# Editing a nanobody against MutT

The target is the DNA mismatch repair protein MutT from Bacillales.

Target sequence: MYDWKGASALCMNEGRLLMVLQGKEEEEKRWSVPSGGLEIGETLSECCEREVWEETGYRVNAGKHLYTKWGCEGDISTTIQYYEVQLLGGKATLQDPDGLIHKIEWISFGELNDLPLCFPEDQSILEAYMSKKHNIL

Starting nanobody, numbered sequentially rather than by an antibody scheme: EVQLVESGGGVVQPGGSLRLSCAASGFTFDDYPMSWVRQAPGKGPEWVSSIGVTSEMTGYADSVKGRFTISRDNSKNTLYLQMNSLRPEDTALYYCAKEIFGTFELEYSSQGTLVTVSS

A model of the two together, with the target as the first chain:
Amino acid sequence: MYDWKGASALCMNEGRLLMVLQGKEEEEKRWSVPSGGLEIGETLSECCEREVWEETGYRVNAGKHLYTKWGCEGDISTTIQYYEVQLLGGKATLQDPDGLIHKIEWISFGELNDLPLCFPEDQSILEAYMSKKHNIL
Amino acid sequence: EVQLVESGGGVVQPGGSLRLSCAASGFTFDDYPMSWVRQAPGKGPEWVSSIGVTSEMTGYADSVKGRFTISRDNSKNTLYLQMNSLRPEDTALYYCAKEIFGTFELEYSSQGTLVTVSS
């Protein structure tokens, strides 16, 4: 049994959500929030911060764990924790060592509805977060 | 001590509905995402649905999407699962689950609530 664990970052700046366009060169590219797998010796908060840096060039502090996505793909169990993160600085930089990140954008609520997502099930999670109807402090 | 007490299970015919409740105590309910997990006879645990710290962040297994609705009432420390259009394959022991802080592990009650869908 294989068990994959990772983190995804929910980073807002001026009403826009940080997202990346990703995929192999020959694939249809799709959008997601910055995300990746937990590495040995790090916490999920550290994983979240590292993935934002690696995929986007932005520096963030991970804050509140808002949601856990559970999944299963064949015999692989997946668990992804979604963290609200605070933007500290940096700038958009295509530096992903695997060459899978093609664009880094701040996506408005209206634009989100038109994006092909890597994970279609994320649509409602991202919309809920962006709407700010949660009164998150 | 964390306590999770499920109720609302029972025997129902296919196409019927049940509403499960989970009363939580011993921790700050509002701070945790919560889940429903089920275990059918002779099978391992299967994730059913999860809800974030607020009610708008929800997810469902494909097998229940469109039929089940997870919700929470933070003022009552209670998690709910509304189950509609029940099928025989939904027969299982249902547990509510809390994440163990700082891990990927879930904390379950020892009991669960049994749902039997049978004609």

All structures and binding changes here come from computational predictions, not measurements.

## Step 1: F to G at position 104

Judged against the starting design, this variant's predicted hold on the target is about the same. In the binder's third variable loop, CDR3, F104 rests against the target's K5, L44, T79 and Q81, which glycine only grazes. Losing the ring costs little, so its contacts may be worth less than they appear. The starting design remains the current lead.

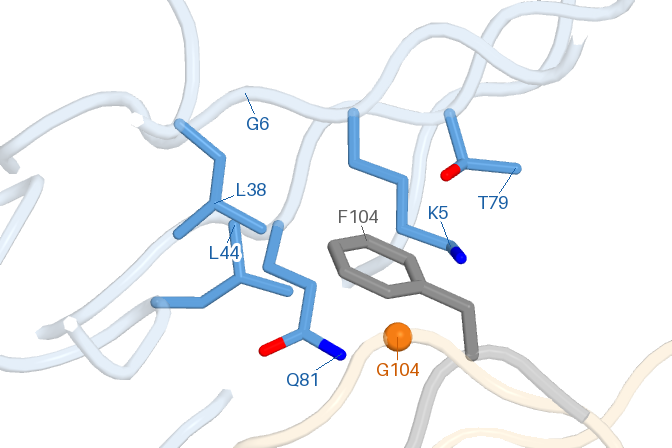
F to G at position 104, with the old side chain gray, the new residue orange and target residues, including K5, L44, T79 and Q81, blue. These views use one predicted model apiece and draw its polar contacts as dashes; the discussion ignores those that don't recur across predictions.

## Step 2: P to L at position 33

Bearing leucine at 33, the binder is predicted to bind far less strongly. P33, in CDR1, lies against the target's H65, while the leucine variant cannot be placed reliably on the target. A longer side chain may not fit where the compact ring sits. Proline stays.

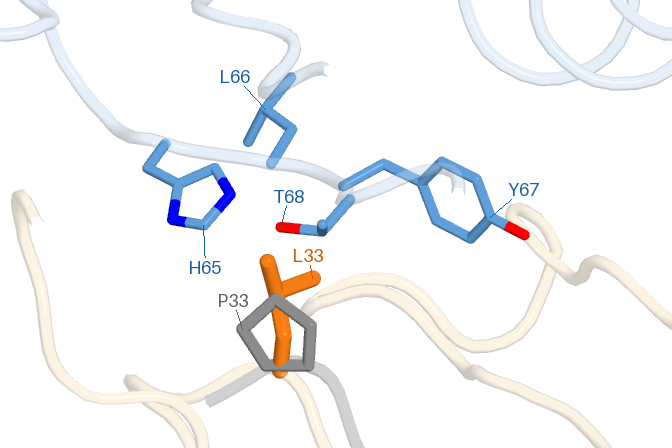
P to L at position 33, with target residues H65, L66, Y67 and T68.

## Step 3: M to L at position 57

With M to L at position 57, the binder's modelled hold loosens. M57, in CDR2, nestles against the target's strand residues L66 and Y67. The variant's binding geometry is uncertain, but leucine is also hydrophobic, which suggests that methionine's flexible, unbranched shape matters. The edit is dropped.

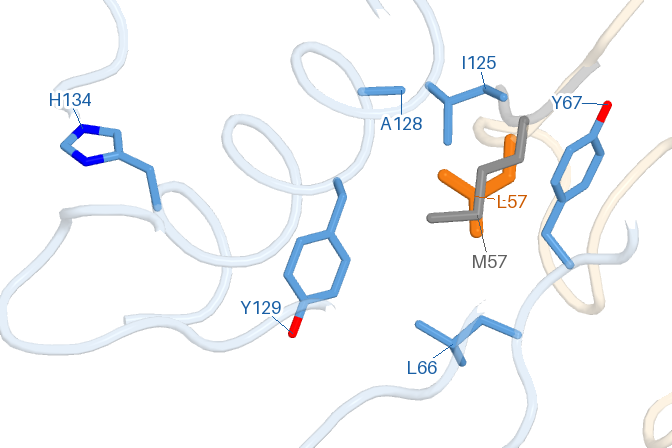
M to L at position 57, with target residues including L66, Y67, I125 and Y129.

## Step 4: G to A at position 59

When you put alanine at 59, predicted affinity falls sharply. The backbone of G59, just past the CDR2 loop, hydrogen-bonds to the target's Y67. Even a methyl group might obstruct that close approach, though the variant gives no dependable structure to check. Glycine stays.

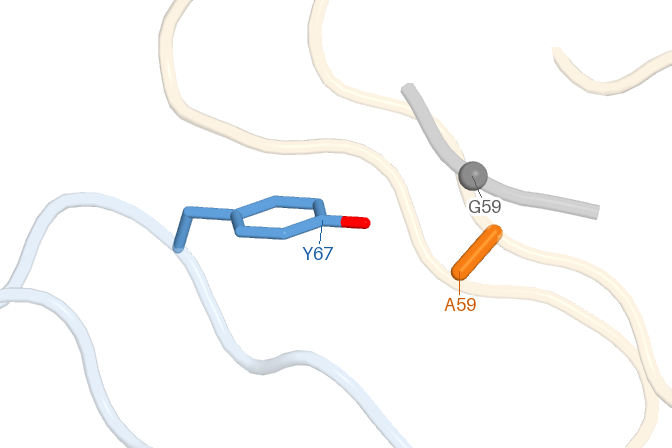
G to A at position 59, with target residue Y67.

## Step 5: P to G at position 33

Compared with the current lead, this variant's predicted hold is looser. Glycine removes the ring that meets the target's H65 and frees the backbone, and no convincing complex emerges. Since both a larger and a smaller residue do worse, proline probably supplies a useful mix of fit and rigidity, and it is retained.

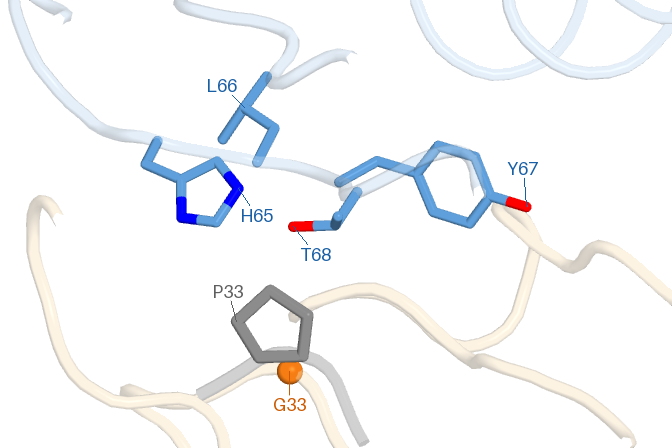
P to G at position 33, with target residues H65 through Y67 and T68.

## Step 6: E to I at position 99

Carrying isoleucine at 99, the binder is expected to bind much more weakly. E99, at the base of CDR3, touches the target's T68 and hydrogen-bonds to it. The variant's placement is unresolved, but a hydrocarbon side chain cannot make that bond, a plausible reason for the loss. The edit is set aside.

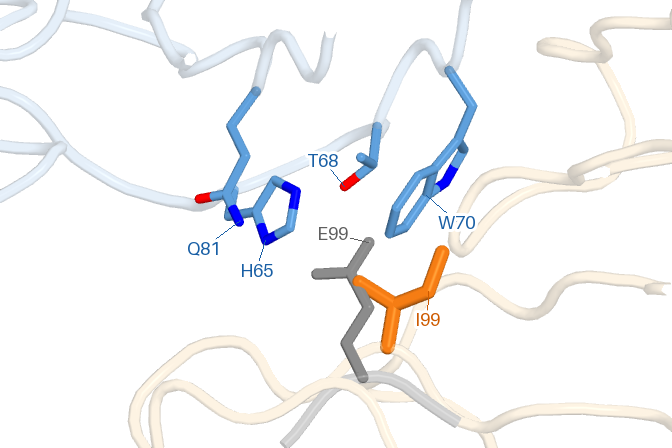
E to I at position 99, laid onto the earlier design's pose, with target residues H65, T68, W70 and Q81.

## Step 7: S to T at position 50

With S to T at position 50, the computed hold tightens. At the start of CDR2, serine contacts the target's Y67 and hydrogen-bonds to its W70. Threonine keeps the Y67 contact but shows no such bond in this model, so the contacts do not explain the gain. Its branched side chain may suit the binder's strand. This variant becomes the current lead.

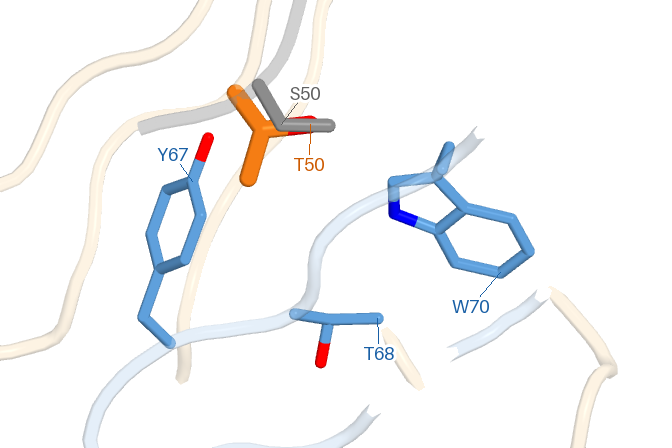
S to T at position 50, with target residues Y67, T68 and W70.

## Step 8: T to F at position 58

When you put phenylalanine at 58, predicted affinity holds roughly steady. The binder's T58 only skims the target's Y67, S124 and I125, and the new ring likewise just brushes Y67 and I125. Added hydrophobic bulk seems to earn nothing without close packing. The current lead keeps threonine.

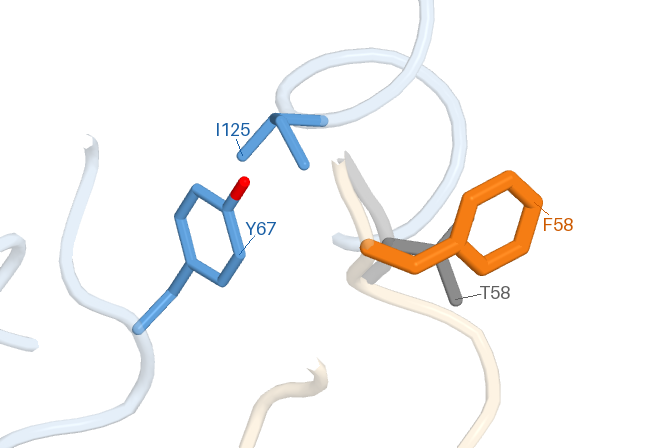
T to F at position 58, with target residues Y67 and I125.

## Step 9: F to S at position 101

Bearing serine at 101, the binder is predicted to bind more strongly. F101, in CDR3, leans on the target's H65. Serine preserves that contact and adds a hydrogen bond to the histidine, while the backbone of the binder's G102 gains one to the target's Q81. A small polar residue may let the loop settle against these polar partners. The edit joins T50 in the current lead.

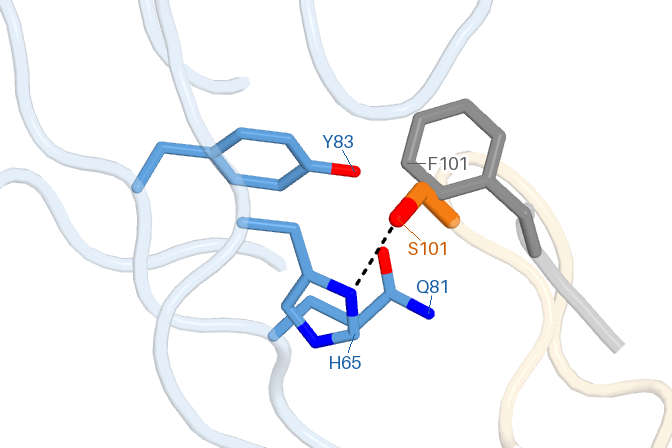
F to S at position 101, with target residues H65, Q81 and Y83.

## Step 10: F to G at position 104

Judged against the current lead, this variant's predicted hold is far firmer. The ring's packing against the target's K5, L44, T79 and Q81 gives way to glancing contact, and the binder's T103 loses a backbone hydrogen bond to Q81. In exchange, the binder's I100 backbone bonds to Q81, its G102 bonds backbone to backbone with L44, and its E99 settles against the target's W70.

The same edit is neutral in step 1, before T50 and S101 are present. Perhaps glycine's flexibility pays only once nearby position 101 is small, though the comparison does not separate those two edits. G104 is carried forward.

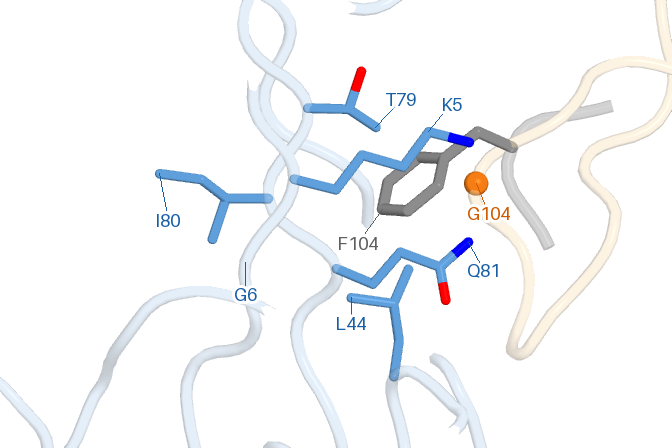
F to G at position 104, with target residues including K5, L44, T79 and Q81.

## Step 11: E to L at position 105

With E to L at position 105, the modelled hold loosens. E105, in CDR3, forms a salt bridge with the target's K5, which uncharged leucine hardly reaches. The binder's I100 also loses its backbone bond to the target's Q81, suggesting that the charge pair helps position the loop. Glutamate stays.

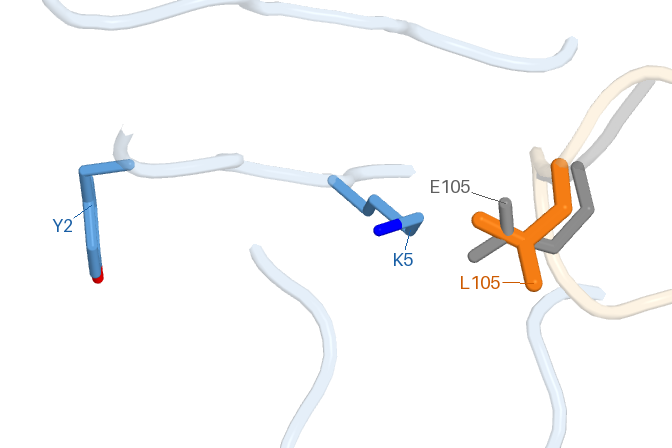
E to L at position 105, with target residues Y2 and K5.

## Step 12: S to T at position 35

When you put threonine at 35, computed affinity is essentially unchanged. Just after CDR1, either residue makes only marginal contact with the target's W70. The binder's E99 stops packing against that tryptophan, with no evident net cost. The edit is not kept.

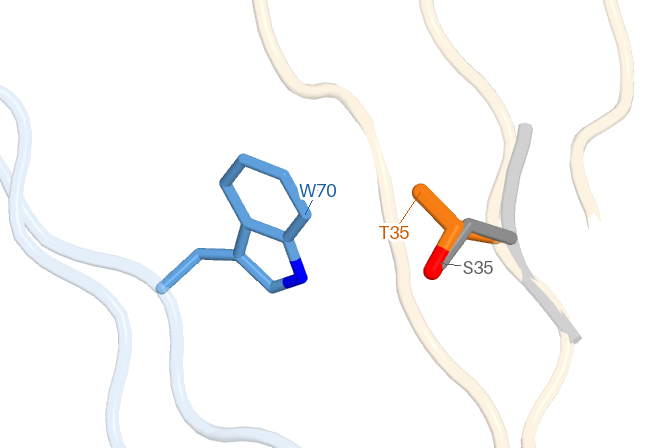
S to T at position 35, with target residue W70.

## Step 13: S to I at position 101

Bearing isoleucine at 101, the binder is predicted to bind far less strongly. Serine touches and hydrogen-bonds to the target's H65, whereas isoleucine finds no lasting contact. The binder's E99 gains a bond to H65 but loses one to the target's W70, and the backbone bonds from binder I100 to target Q81 and binder G102 to target L44 vanish. As with phenylalanine, a bulky nonpolar residue seems to hinder the loop's fit. Serine stays.

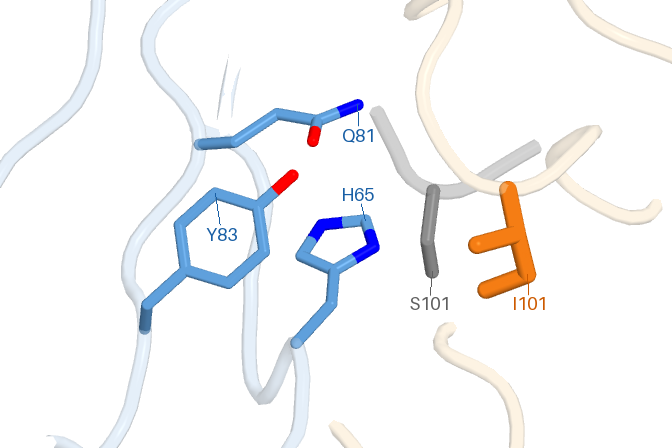
S to I at position 101, with target residues H65, Q81 and Y83.

## Step 14: T to I at position 54

With T to I at position 54, the predicted hold tightens. In CDR2, threonine contacts K132 on a target helix, and isoleucine reaches Y129 on that helix as well. An aromatic ring and a lysine's hydrocarbon stem plausibly make a good seat for a nonpolar side chain. This variant becomes the current lead.

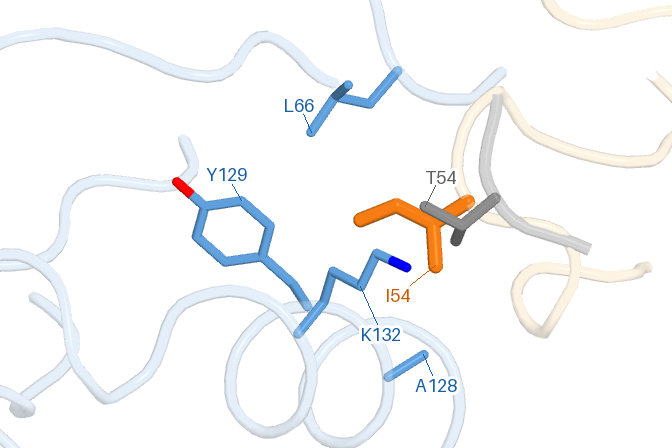
T to I at position 54, with target residues L66, A128, Y129 and K132.

## Step 15: T to D at position 50

When you put aspartate at 50, expected affinity stays about level. In the current lead, T50 contacts the target's Y67 and now hydrogen-bonds to its W70. Aspartate touches and bonds to both, and the binder's T58 gains a backbone bond to Y67. However, the binder's M57 loses its packing with target L66, and its E99 loses both packing with target T68 and a bond to W70. Gains and losses appear to cancel, and threonine stays.

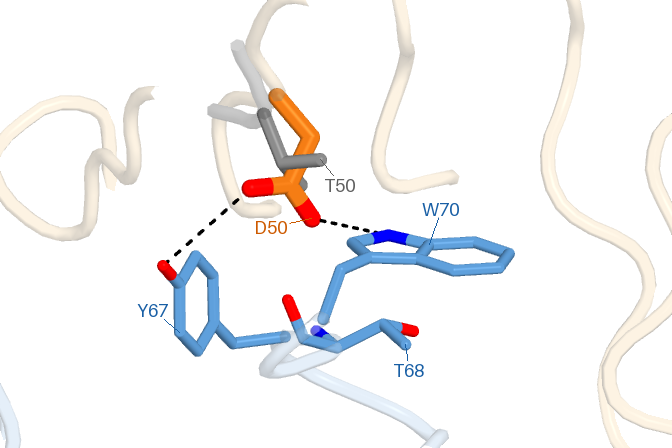
T to D at position 50, with target residues Y67, T68 and W70.

## The final design

The best design is the variant from step 14, predicted to bind far better than the start. It combines S to T at position 50, T to I at position 54, F to S at position 101 and F to G at position 104.

Final sequence: EVQLVESGGGVVQPGGSLRLSCAASGFTFDDYPMSWVRQAPGKGPEWVSTIGVISEMTGYADSVKGRFTISRDNSKNTLYLQMNSLRPEDTALYYCAKEISGTGELEYSSQGTLVTVSS

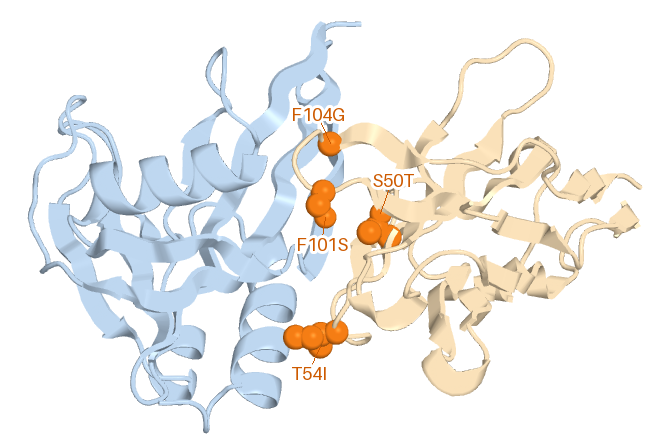
The whole final complex, with the target pale blue, the binder pale orange and side chains that differ from the start as orange spheres.

## What this target wants from a binder

The predictions favor a close fit along the target's stretch from K64 to W70. On the binder, that means rigid P33, flexible M57, tiny G59 and a polar residue at 50, with threonine preferred over serine. The binder's V53 pairs backbones with target L66, its W47 and L106 pack against target W70, and its hydrophobic I54 meets the target helix at Y129 and K132.

In CDR3, the predictions favor polar and small residues. The binder's E99 hydrogen-bonds to target T68 and W70, and its E105 pairs with target K5. Serine at 101 and glycine at 104 appear to let the loop's backbone bond to the target's L44, Q81 and Y83.

They argue against hydrophobic replacements at binder positions 99, 101 and 105, leucine or glycine at 33, leucine at 57 and even alanine at 59. Extra contacts may bring no predicted gain when they displace others, and an edit that is neutral in one background can matter greatly in another.